# Tuning a helical minibinder against EcoKI HsdS

The surface to be covered is a long helical stretch of HsdS, the DNA specificity subunit of the EcoKI restriction-modification system. Leucines and isoleucines run along it, interspersed with amides and charged side chains.

Target sequence: MKVTLDEVAVIKAGHPFRGSIKESEQGNGYVIQTRDQNADGQIYWEKLTLTDVVGRKDPDWLVENDIIFTARGARNLASVMPDISKPIVCSPHYFQIRVNSANLLPEFLGWQLNQVEAQRYFQQSAEGSAQVSIRRNVLDKTPITIPPLETQYQVLNIVKNEQRQRQIYQKLIELKRLELDAITQSILKESTN

Starting binder, 63 residues: MSLEELEKLREKIKSSPEKLAEVAKLQDEVAKIVFGGMNSKEDKDKFNAKMDRINELNDEILA

Folding the sequences together gives this model.
């Protein structure tokens, strides 16, 4: 089934901060900024700024399975929110996307938005080479393919396997580095006797 | 780090390549099922069993 994003999700702009975002020890919430997101869309949760999240209405706090989409920046990345134990909003450089269809898994949507088909759509809409904002109406009309839920789960299983394999290889590289350090330190210690 | 700590580290490094090779073989088998169309219940059951085994091996490596 093919739809547009606005047919299956509620899309909101990130929290409208006034001026620069300043750390506040007495702040009521955290903010995700573009510096807190890496090129793979992973969020540095421990580096989030605690700040005063204020406005005319209750803040649009992120919840599990919300998607933040980078509208301004070098890349148009989607990140799916995990289980969140603290109040977090995203900055105005993002859109907040909340799936409202039982036939679409939020994780599958987040994955699809990062795939070549969606990315090509965003590139064509942002033609001009500079960091051009993806406008709300462009994001609203993003073509979304919704296969059966079984297919969505199968795709996500493969995707999660690749992510875990990457983590394993990174861990092995780090373990080999630790081994080298231990051996070379032992050699140096023996040579200075 | 002690020699005992180094030996534990080396055992983890040493045991991972064999499990990673099994994962790679299973990933190849999964790809063949997918590119073959994965249309029958038998194909889907094989896909799921192989993915379950891959996930088990990844858990063992990360343990």
């Amino acid at each position: 089934m093919k739809v547009t994003l606005d047919e299956v999700a509620v899309i909101k702009a990130g929290h409208p901060f006034r001026g620069s975002i300043k750390e506040s020890e007495q702040g009521n919430g955290y903010v995700i900024q573009t510096r807190d997101q890496n090129a793979d869309g992973q969020i540095y949760w421990e580096k989030l700024t605690l700040t005063d999240v204020v406005g005319r209405k209750d803040p649009d706090w992120l919840v599990e399975n919300d998607i933040i989409f980078t509208a301004r920046g070098a890349r148009n990345l989607a990140s799916v929110m995990p289980d969140i134990s603290k109040p977090i909003v995203c900055s105005p450089h993002y859109f907040q996307i909340r799936v409202n269809s039982a036939n679409l898994l939020p994780e599958f949507l987040g994955w699809q938005l990062n795939q070549v088909e969606a990315q090509r759509y965003f590139q064509q809409s942002a033609e001009g080479s500079a960091q051009v904002s993806i406008r709300r109406n462009v994001l609203d009309k993003t073509p979304i393919t919704i296969p059966p839920l079984e297919t969505q789960y199968q795709v996500l299983n493969i995707v999660k396997n690749e992510q875990r394999q990457r983590q394993i290889y990174q861990k092995l590289i780090e373990l080999k580095r630790l081994e080298l350090d231990a051996i070379t330190q032992s050699i140096l210690k023996e040579s200075t006797n | 780090m002690s020699l005992e700590e180094l030996e534990k580290l080396r055992e983890k490094i040493k045991s991972s390549p064999e499990k990673l090779a099994e994962v790679a073989k299973l990933q190849d088998e999964v790809a063949k099922i997918v590119f073959g169309g994965m249309n029958s219940k038998e194909d889907k059951d094989k896909f799921n069993a192989k993915m379950d085994r891959i996930n088990e091996l990844n858990d063992e490596i990360l343990a």

Nothing here is measured in an experiment: structures and binding effects alike are computational predictions.

The binder's first helix covers the target from I168 to A182, and its second runs from E150 to K171. Residues numbered up to 63 below belong to the binder, and those from 150 onward to the target. Each variant is built on the template, the best design so far, and compared with it.

## D59V

How is binding affected by D59V? Hardly at all, in the prediction. On the second helix, D59 forms a salt bridge with the target's R164, which valine only grazes. N58 gains contact with R164 and M51 with N161, perhaps compensating. The starting design remains the template.

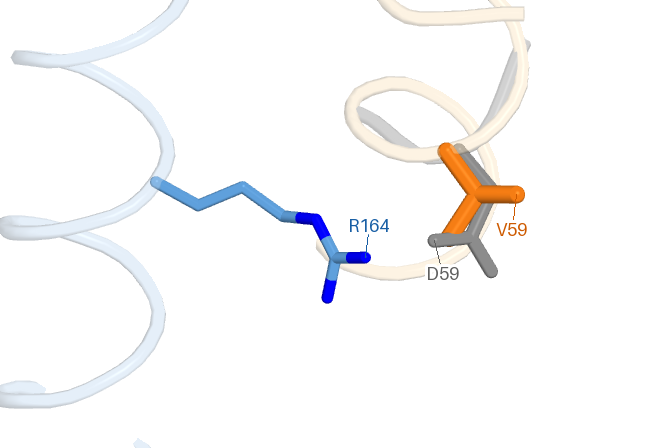
D59V beside R164, with the old side chain in gray, the new one in orange and the target residue in blue. In every panel, a dashed line is a polar contact in that particular model; some don't hold up in repeat predictions, and the text doesn't count them.

## L9V

Does L9V leave binding unchanged? No, predicted binding rises sharply. Leucine on the first helix lies against the target's L175, L178 and E179, whereas valine reaches only L175, and L6 now meets A182. Lost contacts hardly explain a gain, though a shorter side chain may let the helix sit more comfortably. L9V is carried forward.

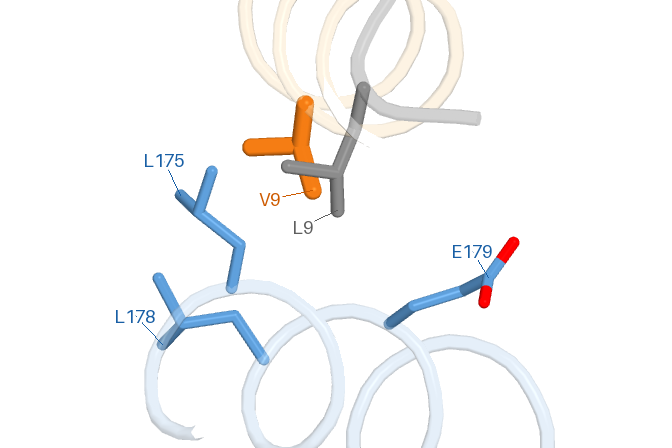
L9V with the target's L175, L178 and E179.

## L20A/F47N/M51Q

What does L20A/F47N/M51Q do to affinity? It greatly lowers the predicted affinity. In the template, L20 on the first helix rests on the target's Y169, while F47 and M51 on the second share I158. The variant cannot be placed reliably, so its contacts are unknown. Removing so much hydrophobic surface is a plausible cause, but no single mutation can be blamed. The template stays.

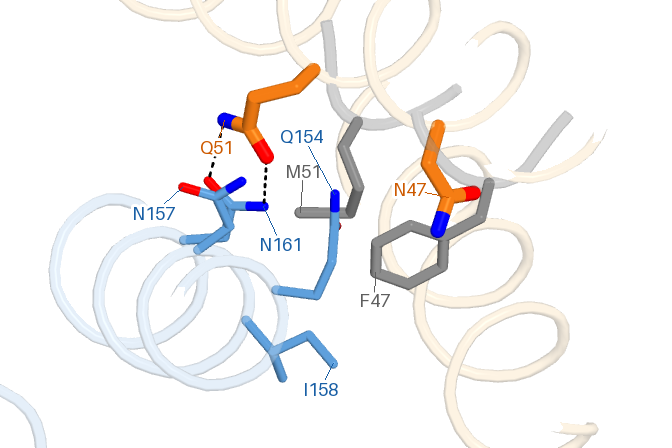
M51Q and F47N with the target's Q154, N157, I158 and N161.

## S16I

Can anyone say whether the S16I variant loses or gains affinity? It is predicted to gain. Both side chains meet the target's L172 from the first helix, but isoleucine offers a larger nonpolar surface, probably a better match for leucine. P17 also joins in at L172 and L20 reaches I168, although K12 comes near the similarly charged K171. S16I enters the template.

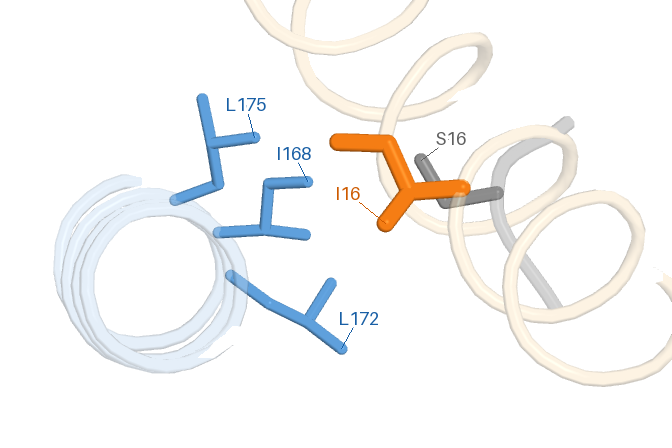
S16I with the target's I168, L172 and L175.

## R10A/K12H/F47W

How does binding respond to R10A/K12H/F47W? Very badly, by the computation, and no dependable bound arrangement emerges. Alanine cannot keep R10's salt bridge to the target's E179. Histidine replaces a lysine lying against L175 near K171, and tryptophan adds bulk where F47 meets Q154 and I158. Any of these could contribute, and none is kept.

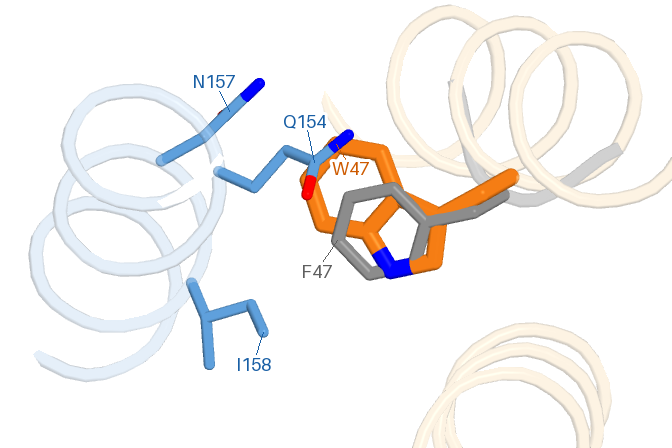
F47W with the target's Q154, N157 and I158.

## L6N

Is binding the same after L6N? No, modelled binding goes down. Early in the first helix, leucine sits against the target's A182; asparagine only brushes it, and P17 loses L172. A polar amide is probably a poor substitute at this nonpolar edge of the interface. The template keeps L6.

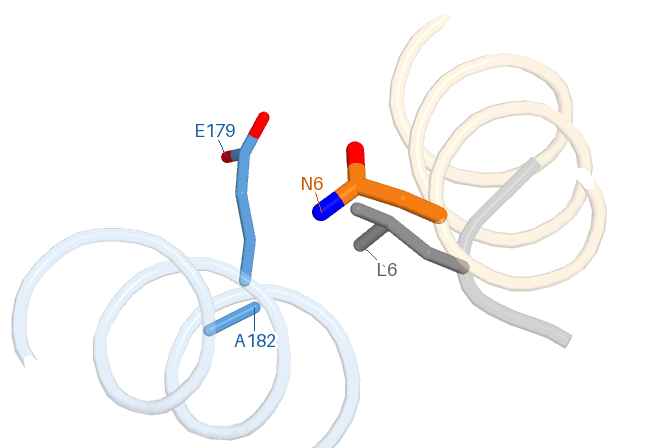
L6N with the target's E179 and A182.

## L20N/Q27K/D59E

What happens to affinity with L20N/Q27K/D59E? It is expected to stay about level. Position 20 trades nonpolar contact with the target's I168 and Y169 for a hydrogen bond to Q165. Position 27, previously marginal, forms a salt bridge with E162, and E59 preserves the one to R164. New polar contacts may offset the lost packing. The template is unchanged.

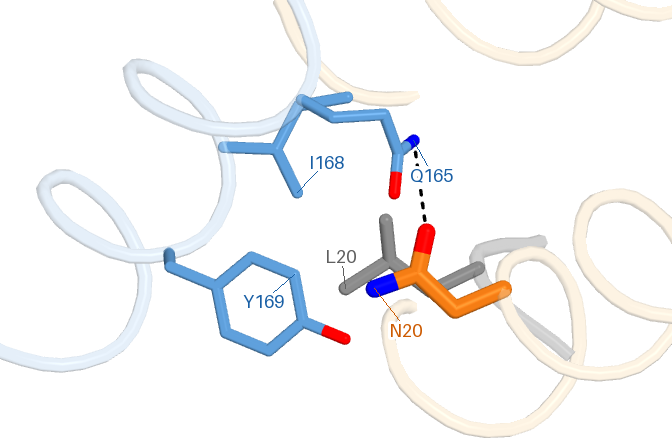
L20N with the target's Q165, I168 and Y169.

## E4T/Q27M/D59L

Does the E4T/Q27M/D59L variant lose or gain affinity against the template? Neither, as predicted here. Position 4 has no lasting contact in either form, and methionine at 27 only skims the target, as glutamine does. L59 gives up the salt bridge to the target's R164, while N55 and N58 engage that arginine, possibly covering the loss. These mutations are set aside.

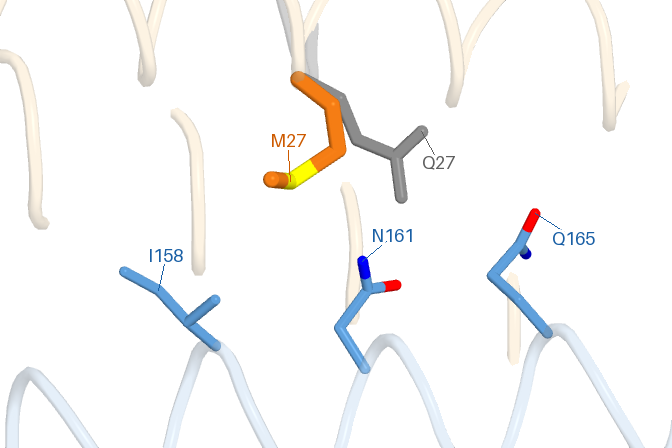
Q27M with the target's I158, N161 and Q165.

## N55S

How is binding affected by N55S? Not appreciably, in the model. On the second helix, asparagine hydrogen-bonds to the target's N157, and the shorter serine bonds to R164 instead, with I54 settling against N161. It looks like an even exchange, and the template keeps N55.

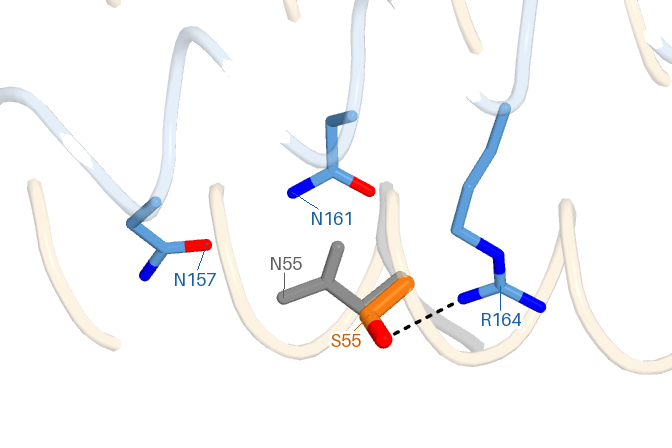
N55S with the target's N157, N161 and R164.

## I16S/P17H/N55S

Does I16S/P17H/N55S leave binding unchanged? Yes, predicted binding is about the same. Serine at 16 still meets the target's L172, histidine touches it more lightly than proline does, and S55 drops the bond to N157. Undoing S16I might be expected to cost something, so the accompanying mutations may compensate, perhaps through new contacts of I54 with N161 and L62 with Q167. The template stands.

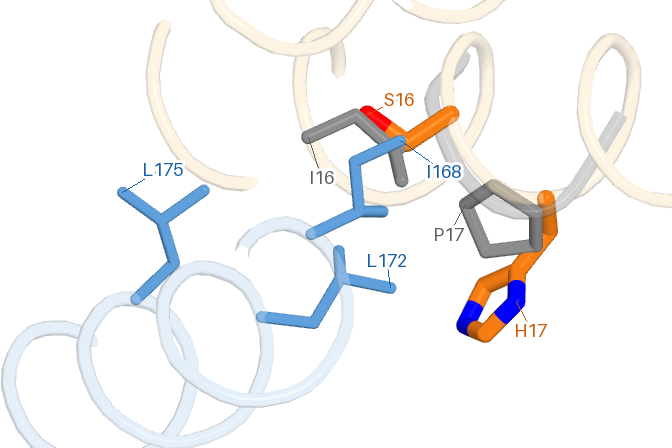
I16S and P17H with the target's I168, L172 and L175.

## A63E

What does A63E do to affinity? It leaves the computed affinity about where it is. The binder's terminal residue makes only glancing contact with the target's K171, as alanine or as glutamate. Opposite charges yield no salt bridge here, perhaps because a chain end is mobile. A63 stays.

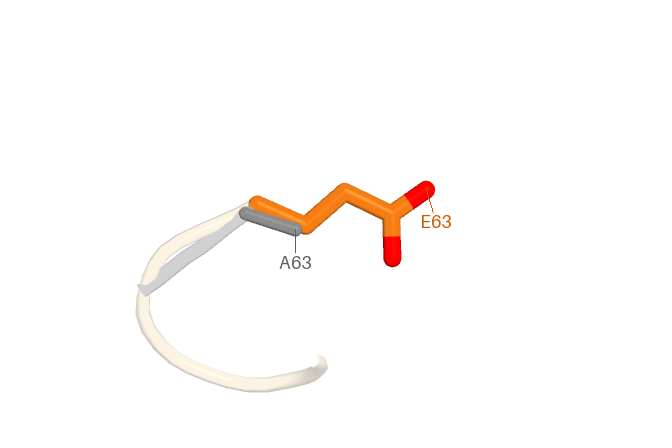
A63E, with no target residue near enough to be drawn.

## M1W/K44S/F47Y

Could someone say whether M1W/K44S/F47Y loses or gains affinity? It loses a great deal of predicted affinity. W1 adds the target's A182 to its contact with L178. S44 replaces the salt bridge to E150 with hydrogen bonds to E150 and Q154, and Y47 keeps phenylalanine's partners while bonding to the Q154 backbone.

Meanwhile I16 and P17 both lose L172, so the gains at the ends may come at the expense of the middle. The responsible mutation is not isolated, and the variant is dropped.

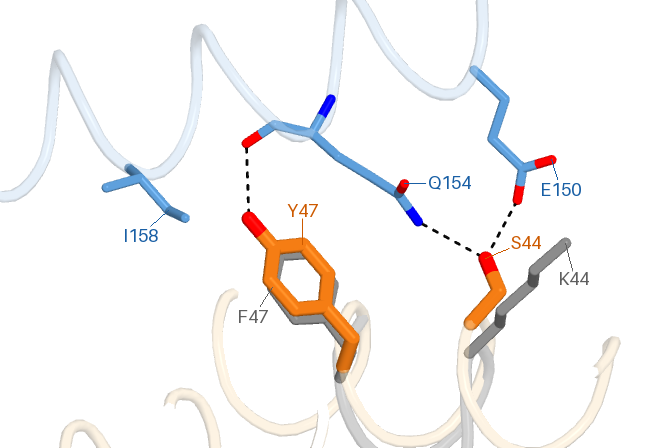
F47Y and K44S with the target's E150, Q154 and I158.

## P17H/N55S/D59L

How is binding affected by P17H/N55S/D59L? Positively, according to the prediction. H17 keeps proline's contact with the target's L172, and I13 joins it there. Position 55 moves its hydrogen bonding from N157 to N161 and R164. L59 lies against R164 in place of the salt bridge, which is chemically reasonable because arginine has a nonpolar stem.

Each mutation has already appeared in a variant that made little difference, so the benefit probably depends on their combination. All three enter the template.

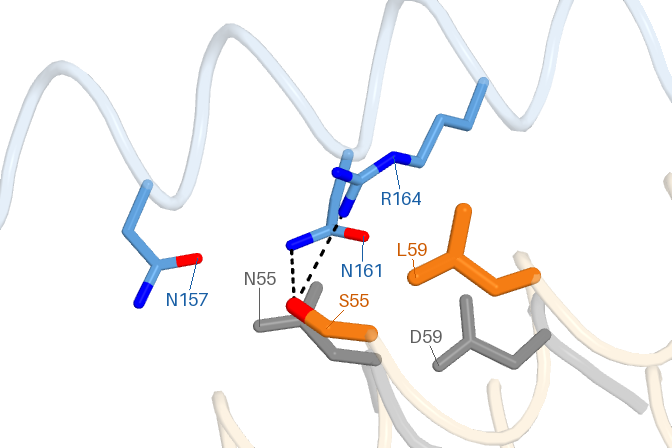
N55S and D59L with the target's N157, N161 and R164.

## V9W/Q27D/L62V

Does binding stay the same with V9W/Q27D/L62V? No, modelled binding falls steeply. W9 reaches the target's L178 as well as L175, but L6 and I13 lose E179, and K12 loses L175. D27 gives up a faint contact with Q165, while V62 retains I168 and lets go of R164 and Q167. Bulk at 9 may push the first helix away, consistent with L9V, though the shorter V62 could also matter. None is adopted.

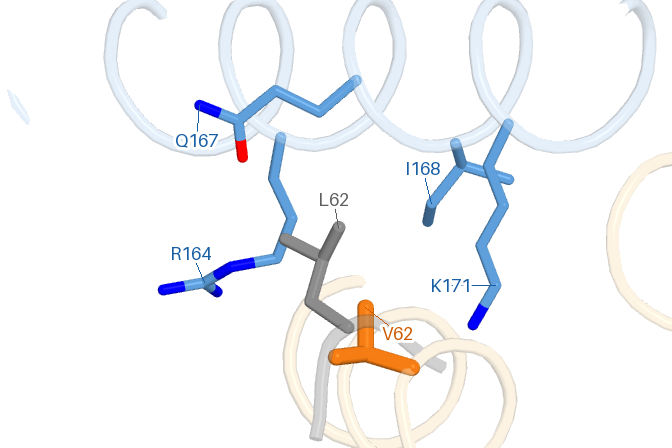
L62V with the target's R164, Q167, I168 and K171.

## F47L/N58Q/L62F

What does F47L/N58Q/L62F do to affinity? It lowers the predicted affinity. L47 loses the target's I158 and scarcely reaches Q154. Q58 bonds to the N161 backbone but abandons Q165, and F62 exchanges R164 for K171. The salt bridge from K44 to E150 also disappears. The second helix seems to fit less well, although the individual effects cannot be separated. The template holds.

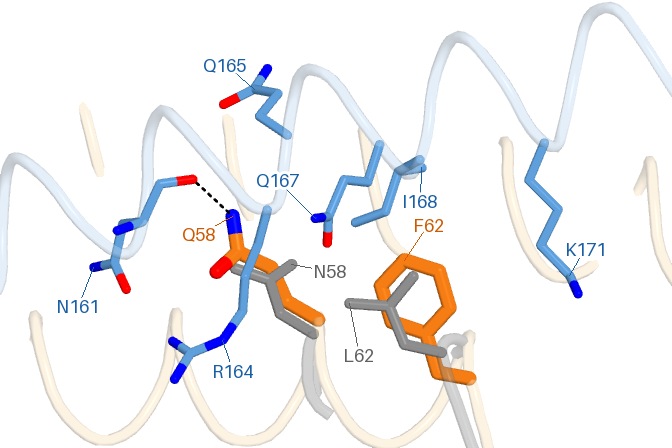
N58Q and L62F with the target's N161, R164, Q165, Q167, I168 and K171.

## M51R

Would you say the M51R variant loses or gains affinity? It loses heavily in the computation. Methionine lies across the target's N157 and I158. Arginine still touches I158 and bonds to the N157 backbone, but K44 loses its salt bridge to E150, and N58 its packing against Q165. A long, charged side chain beside a hydrophobic patch probably unsettles the second helix. M51 is retained.

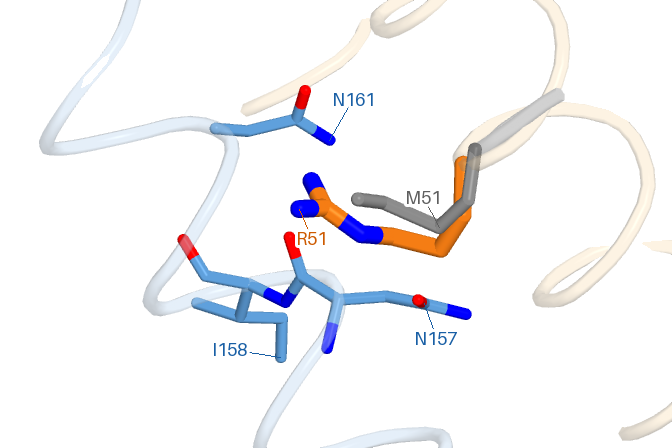
M51R with the target's N157, I158 and N161.

## K44R

How does K44R affect binding? Very little, as modelled. Lysine and arginine both form a salt bridge from the second helix to the target's E150, suggesting that either positive side chain serves. The template keeps K44.

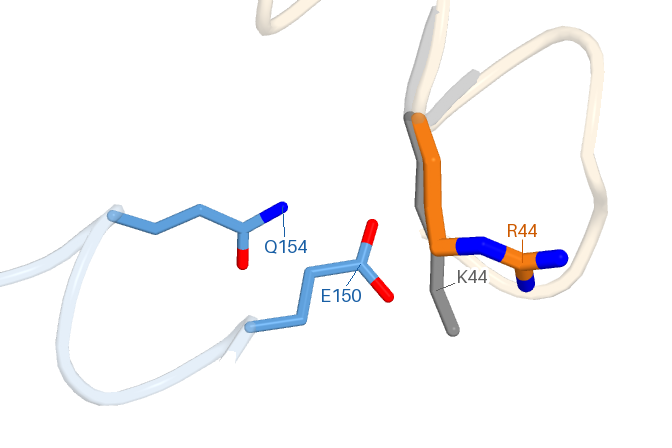
K44R with the target's E150 and Q154.

## The resulting design

The best design carries L9V/S16I/P17H/N55S/D59L. It is predicted to bind far better than the starting design, and its interface is modelled with confidence.

Final sequence: MSLEELEKVREKIKSIHEKLAEVAKLQDEVAKIVFGGMNSKEDKDKFNAKMDRISELNLEILA

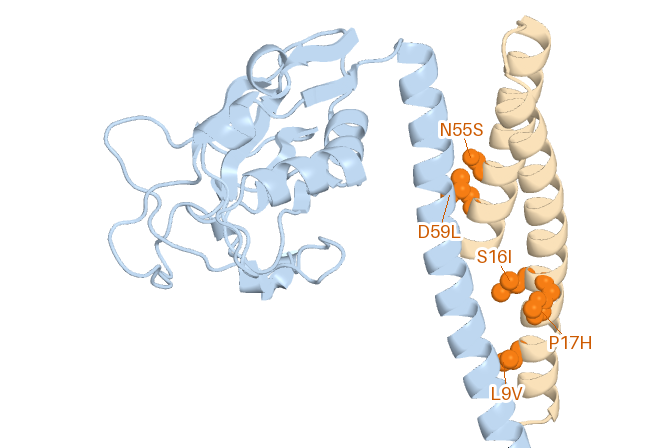
The whole final complex, with the target in pale blue, the binder in pale orange and the side chains that differ from the start as orange spheres.

## What does this target want from a binder?

Along the binder's first helix, the predictions favor well-sized nonpolar side chains: a compact valine at 9 against the target's L175, isoleucine at 16 against L172, and leucine over asparagine at 6. Single mutations support each of these choices. I13, H17 and L20 extend that surface and R10 pairs with E179, though their separate contributions are untested.

Along the second helix, they favor methionine over arginine at 51, beside the target's I158. F47 shares that patch, and every variant replacing it fares worse, always with other mutations present. Either lysine or arginine at 44 suits E150. Farther along, the small polar S55 and N58 supply hydrogen bonds around N161, R164 and Q165, while L59, I61 and L62 cover R164 and I168. H17, S55 and L59 are favored as a set.

Positions 4, 27 and 63 show little promise in the variants tried. The predictions argue against making the hydrophobic patch at 47 and 51 polar and, less certainly, against bulk at 9. An added hydrogen bond is no guarantee of better predicted binding, especially when contacts elsewhere along the helices are lost.